The target is a WGR domain-containing protein from Neisseriales.

Target sequence: MIYMINQKEQRFYWLFLQQDLLGTWCVRKISGGLHNNHRREQWFSYEDKLSAAKALSELEYQHRQHGYTYADIEDADYFNLTPQTIEKVLA

Starting nanobody, numbered sequentially along the chain: QVQLVESGGGLVRTGGSLRLSCAASGSLFKNSIIKWYRQAPGLQREWIATIVTGRLVFYASSVEGRFTGSRENEETVYLYLNNLEPEDTAVYYCEVFQPELSRDYWGQGTQVTVSS

Backbone model:
Amino acid sequence: MIYMINQKEQRFYWLFLQQDLLGTWCVRKISGGLHNNHRREQWFSYEDKLSAAKALSELEYQHRQHGYTYADIEDADYFNLTPQTIEKVLA
Amino acid sequence: QVQLVESGGGLVRTGGSLRLSCAASGSLFKNSIIKWYRQAPGLQREWIATIVTGRLVFYASSVEGRFTGSRENEETVYLYLNNLEPEDTAVYYCEVFQPELSRDYWGQGTQVTVSS
Repeated sequence: MIYMINQKEQRFYWLFLQQDLLGTWCVRKISGGLHNNHRREQWFSYEDKLSAAKALSELEYQHRQHGYTYADIEDADYFNLTPQTIEKVLA
Repeated sequence: QVQLVESGGGLVRTGGSLRLSCAASGSLFKNSIIKWYRQAPGLQREWIATIVTGRLVFYASSVEGRFTGSRENEETVYLYLNNLEPEDTAVYYCEVFQPELSRDYWGQGTQVTVSS
């Protein structure tokens, strides 16, 4: 599970690696505004768990390149982590 | 049964301060987004603040600089209300959104009354 925000756009998202009701491996994205109740849920299906995990990693990278940063405060050490350490925690 | 409970409201004079609490059982605040709203009689519910991290909080312009949100721990969130004005009189609500379950939780609210 990945939780990131974009402060300039006042938006958030979560990414989940999970199976749908048919057992298909998916990346599930929940996104919305920090200043309203508007939320969107999207499901992206893949052949297997590994394919979904690679897609989740690529989505995380793309969001980081567009100004998203990690928002998980319960794990304050994540804010001091390098990209390599973050990848290890997510594995 | 999961419950959200706001507390800390009351009667205070203009210029006074209050600390509101939002408390939950279990780990309701873990991996969630937490927001504060208020509603005065006859008006629409107004968004006030979104607590992203313990110190990273977004505010509505009407309260920025006067209100401070913070996260105490996994069970309690605070909203500090300073320099209160009669226009701040409302029922204050916290909302918790849990994205994994796609669920919203709302408390019953706590009344804040600011007298002149």

Every structure and binding effect described here was computed, and none was measured.

## Variant 1: I33L

I33L gave a better predicted binder. In the nanobody's CDR1, isoleucine had rested against the target's F12, and leucine kept that contact, while binder P99 lost touch with target I30. The contacts don't explain the gain, though leucine, which branches farther from the backbone, may have fitted the aromatic surface better. This variant became the current lead.

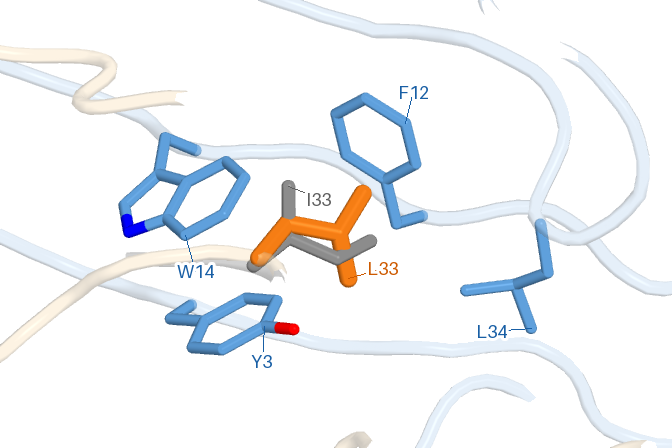
I33L near target Y3, F12, W14 and L34, with the old side chain in gray, the new one in orange and target residues in blue. Throughout, dashed lines are the polar contacts of just the one model drawn; only those that persist from model to model count as bonds in the text.

## Variant 2: K35Y+L56R

K35Y+L56R yielded a binder predicted to grip more firmly than the current lead. In CDR1, K35 had hydrogen-bonded to the target backbone at G33 and N36, but held a positive charge close to target R39. Tyrosine kept the G33 bond and both packed against and hydrogen-bonded to R39. In CDR2, R56 preserved leucine's contact with target I5 and turned a touch on Q7 into a hydrogen bond. Relief of repulsion and the new bonds could each have helped, and both mutations were carried forward.

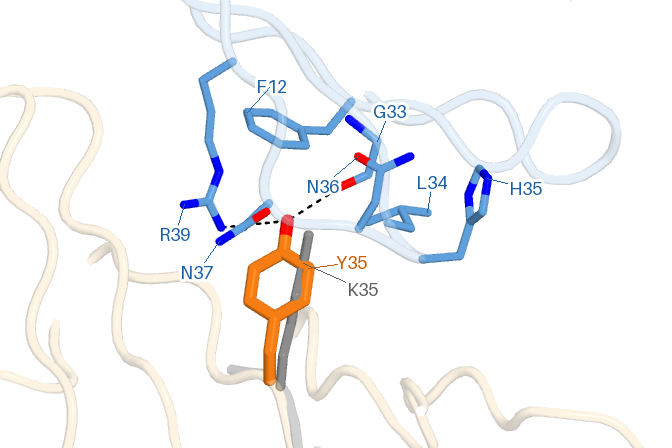
K35Y with target G33, L34, N36 and R39.

## Variant 3: L33G+T53S

Modelled binding moved sharply downward after L33G+T53S. In the current lead, L33 lay against target Y3, F12 and W14, and T53 in CDR2 met target A71 and D72. The variant could not be placed reliably on the target, so its contacts are unknown. Stripping a side chain from that aromatic patch is a plausible cause, although neither mutation was tested alone.

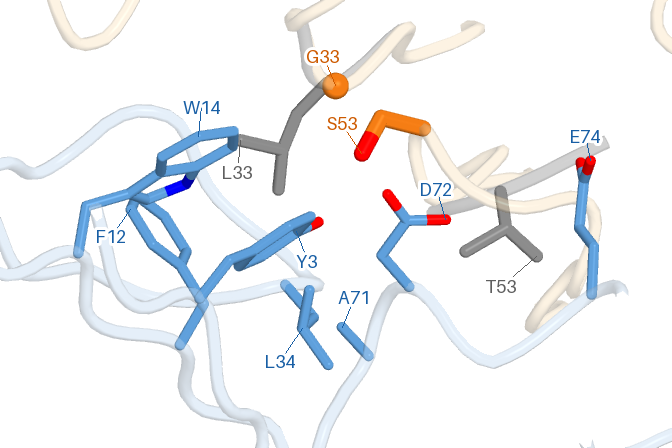
L33G+T53S laid onto the earlier design's pose, near target Y3, F12, W14, A71 and D72.

## Variant 4: V52W+R55Q

V52W+R55Q, both in CDR2, made essentially no change in predicted binding. V52 had touched target Y3 and I5, with a backbone hydrogen bond to Y3. Tryptophan lost that bond but also reached target F12, L34 and A71 and hydrogen-bonded to D75. R55 had only grazed target E74, and glutamine found no lasting partner. The wider footprint brought no net gain, so the current lead stayed.

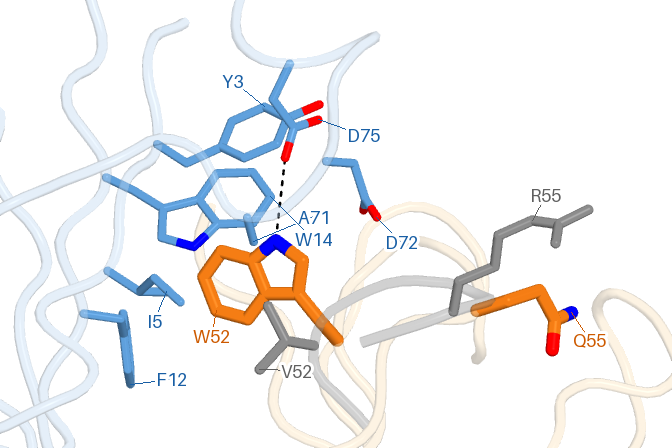
V52W+R55Q with target Y3, I5, F12, A71 and D75.

## Variant 5: Y35H+F97L

Y35H+F97L produced a binder expected to hold on far less firmly. Histidine gave up tyrosine's contacts with target G33, L34 and R39 in exchange for Y3 and F12. In CDR3, F97 had covered target F12, I30 and R39, whereas leucine touched F12 and W14. The whole binder shifted, suggesting that one or both of the larger rings had helped seat it beside R39.

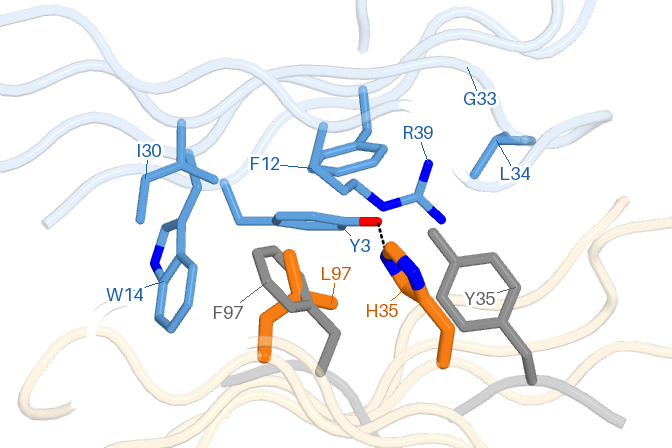
Y35H+F97L among target Y3, F12, W14, I30 and R39.

## Variant 6: V52T

Per the model, binding went down after V52T. Threonine still touched target I5 but lost valine's packing and backbone hydrogen bond with Y3. The two side chains are nearly the same shape, with a hydroxyl replacing a methyl, so the likely problem was a polar group on a greasy surface.

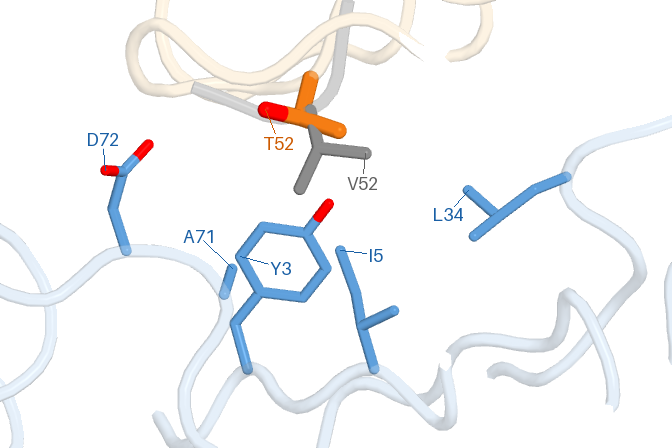
V52T beside target Y3, I5, L34 and A71.

## Variant 7: L33I+Y35K

L33I+Y35K, which restored both starting residues, made a worse predicted binder. Isoleucine touched target Y3 and F12 but missed W14. Lysine regained its bond to the target's N36 backbone, yet replaced tyrosine's contacts with R39 by a close pairing of positive charges. Binder R56 also lost its bond to target Q7. Since R56 was still present, it evidently could not account for all the earlier progress.

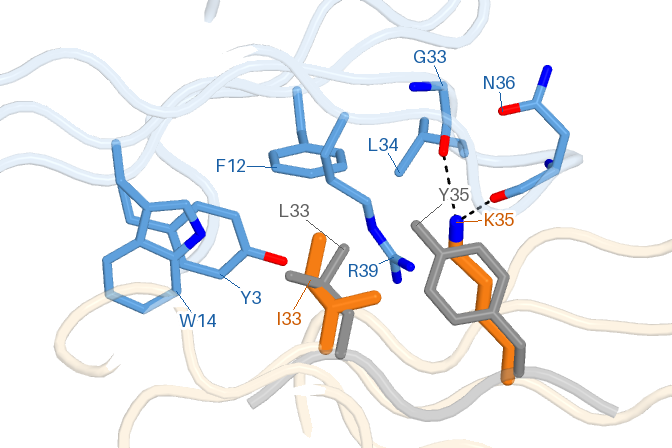
L33I+Y35K with target Y3, F12, W14, N36 and R39.

## Variant 8: T53I+R56L

T53I+R56L yielded a much looser predicted grip than the current lead's. Position 53 kept target D72 but traded A71 for Y3, and neighboring binder V52 lost its backbone bond to Y3. Where R56 had lain along target I5 and hydrogen-bonded to Q7, leucine only brushed them. The missing hydrogen bonds may explain the drop, but the two mutations cannot be separated.

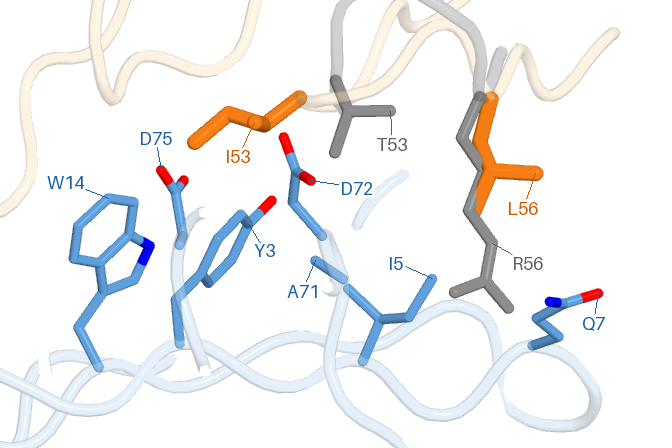
T53I+R56L near target Y3, I5, Q7, A71 and D72.

## Variant 9: Y35H+D104Y

Computed binding fell steeply after Y35H+D104Y. Both original residues had engaged target R39, Y35 through packing and a hydrogen bond, and D104 in CDR3 through a salt bridge. No trustworthy arrangement emerged for the variant. Replacing two of that arginine's partners at once, including a negative charge, may have been too costly.

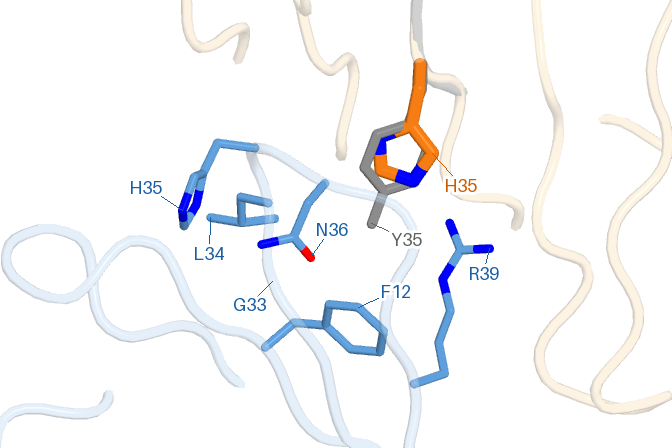
Y35H laid onto the earlier design's pose, near target G33, L34, N36 and R39.

## Variant 10: L33K

L33K gave a far worse binder in the prediction. Lysine still reached target F12 and W14, but lost Y3 and brought a positive charge near R39. Binder Y35 also let go of target G33 and L34. As a single mutation, this was good evidence that an aromatic patch bordered by arginine suits a hydrophobic side chain better than a positive one.

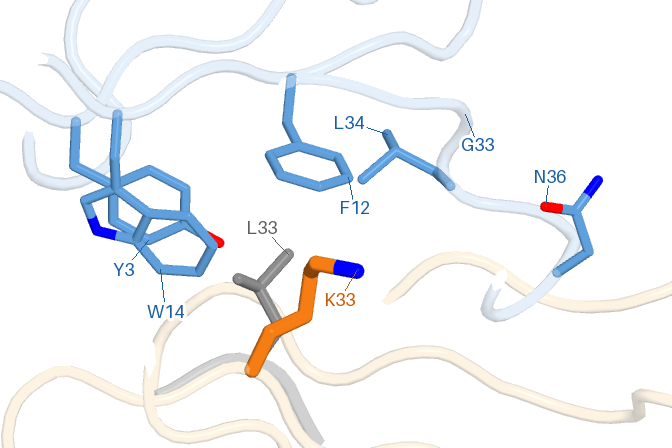
L33K with target Y3, F12, W14, G33 and L34.

## Variant 11: R56Y+P99M

R56Y+P99M left the binder with a much weaker modelled hold. Tyrosine kept target I5 and added A71, but lacked arginine's hydrogen bond to Q7. In CDR3, methionine kept proline's contact with target W14 while swapping I30 for F12. Binder V52 lost its backbone bond to target Y3 as well. The lost bonds, or a floppier loop without proline, could be responsible.

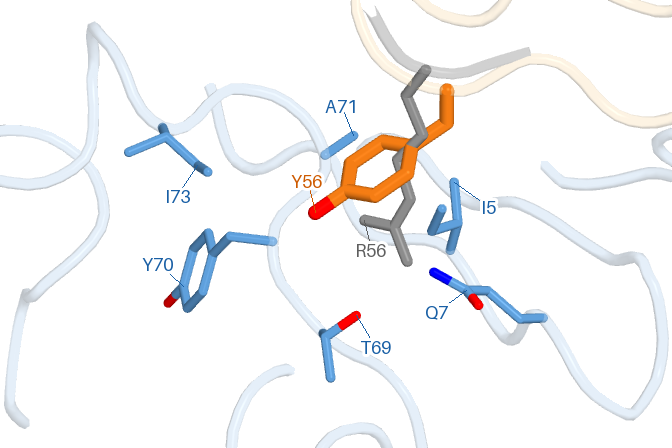
R56Y beside target I5, Q7, Y70 and A71.

## Variant 12: T50M+R56G

Per the model, binding dropped a long way after T50M+R56G. In CDR2, T50 had hydrogen-bonded to the backbone of target L34, whereas methionine offered only packing, against F12 and L34. Glycine gave up R56's contacts with target I5 and Q7. The binder changed position, and its Y35 lost hydrogen bonds to target G33 and R39, so the disruption appeared to spread into CDR1.

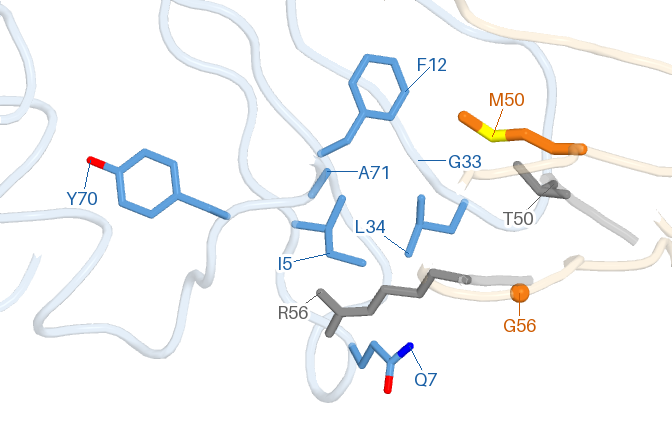
T50M+R56G with target I5, Q7, F12, G33 and L34.

## Variant 13: G54A+F58N

G54A+F58N, both in CDR2, made a better predicted binder. Position 54 had no lasting target contact before or after. F58 had leaned on target I5, Q7 and L34, and asparagine replaced that packing with a hydrogen bond to Q7. Binder W47 and T50 also lost contacts with target L34, so the contacts explain the gain only in part. Pairing two amides may have helped, or alanine may have steadied the loop. This variant became the current lead.

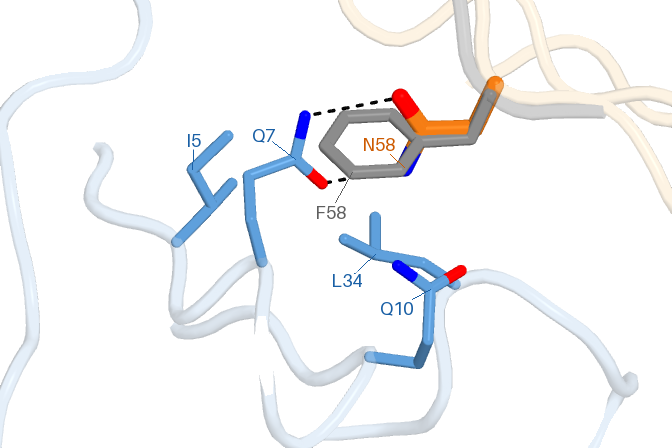
F58N with target I5, Q7, Q10 and L34.

## Variant 14: V52T+E100W

V52T+E100W yielded a binder predicted to grip less firmly than the new lead. Threonine kept valine's contacts with target Y3, I5 and L34. In CDR3, tryptophan kept glutamate's packing against target F16 and backbone bond to R28, and added Q18. These contacts give no clear reason for the decline, though added polarity at 52 or lost charge at 100 could have mattered.

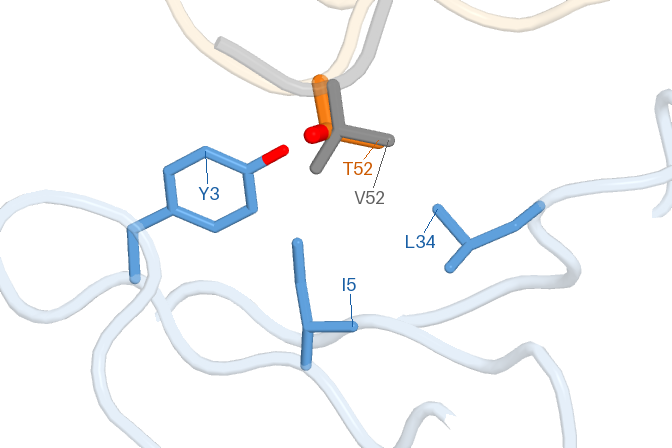
V52T with target Y3, I5 and L34.

## Variant 15: V52T

With V52T alone, modelled binding moved downward from the current lead. Threonine retained the backbone bond to target Y3 and the contact with L34, but slipped off I5. The mutation had now cost predicted binding by itself in two backgrounds, supporting the idea that this spot prefers a nonpolar side chain.

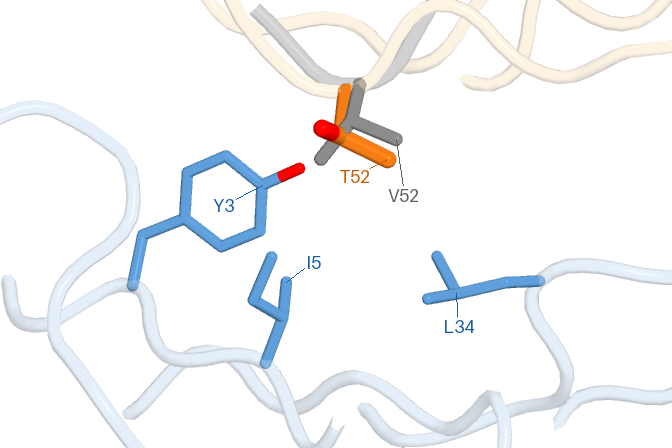
V52T beside target Y3, I5 and L34.

## Variant 16: A54G+E100W

A54G+E100W gave a worse predicted binder. Neither residue at 54 made steady contact with the target, and W100 again added target Q18 to the existing F16 and R28 contacts. A more flexible CDR2 or the loss of a negative charge near R28 might explain the result, but neither mutation was isolated. The current lead was kept.

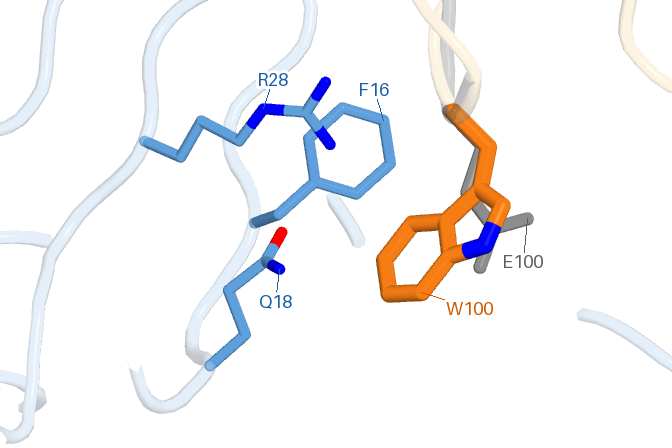
E100W with target F16, Q18 and R28.

## What this target wants from a binder

The best design was variant 13, which carried I33L+K35Y+G54A+L56R+F58N. It was predicted to bind far better than the starting nanobody, with a confidently modelled interface.

Final sequence: QVQLVESGGGLVRTGGSLRLSCAASGSLFKNSLIYWYRQAPGLQREWIATIVTARRVNYASSVEGRFTGSRENEETVYLYLNNLEPEDTAVYYCEVFQPELSRDYWGQGTQVTVSS

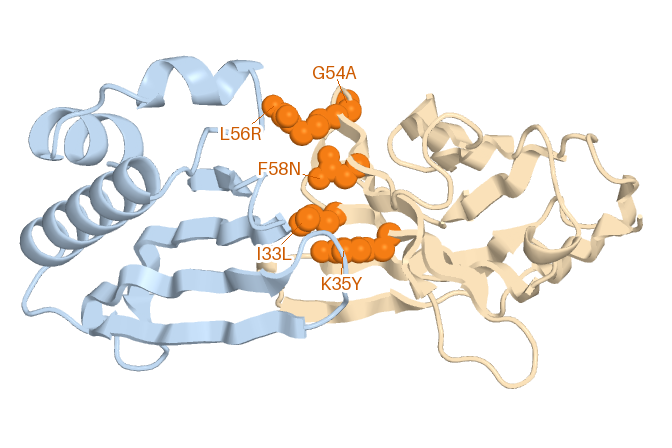
The final complex, with the target in pale blue, the binder in pale orange and side chains that differ from the start as orange spheres.

The predictions favor nonpolar side chains against the target's Y3, I5, F12 and W14. On the binder, that means leucine at 33 and valine at 52, supported by F97 and P99. Tryptophan at 52 was tolerated alongside R55Q but offered no advantage.

Around target R39, they favor a neutral, hydrogen-bonding tyrosine at binder position 35, with salt bridges from E95 and D104. In CDR2, the preferred design bonded T50 to the target's L34 backbone and N58 to target Q7, while R56 lay against target I5 and R55 paired with target D72. Y35 arrived with R56, and A54 with N58, so the credit belongs to those pairs.

The predictions argue against positive charge near target R39 and against threonine at binder position 52. Every variant that replaced the binder's L33, Y35 or R56 fared worse, although most carried a second mutation. Extra bulk was no shortcut either: tryptophans at 52 and 100 touched more of the target, yet no variant containing them improved predicted binding.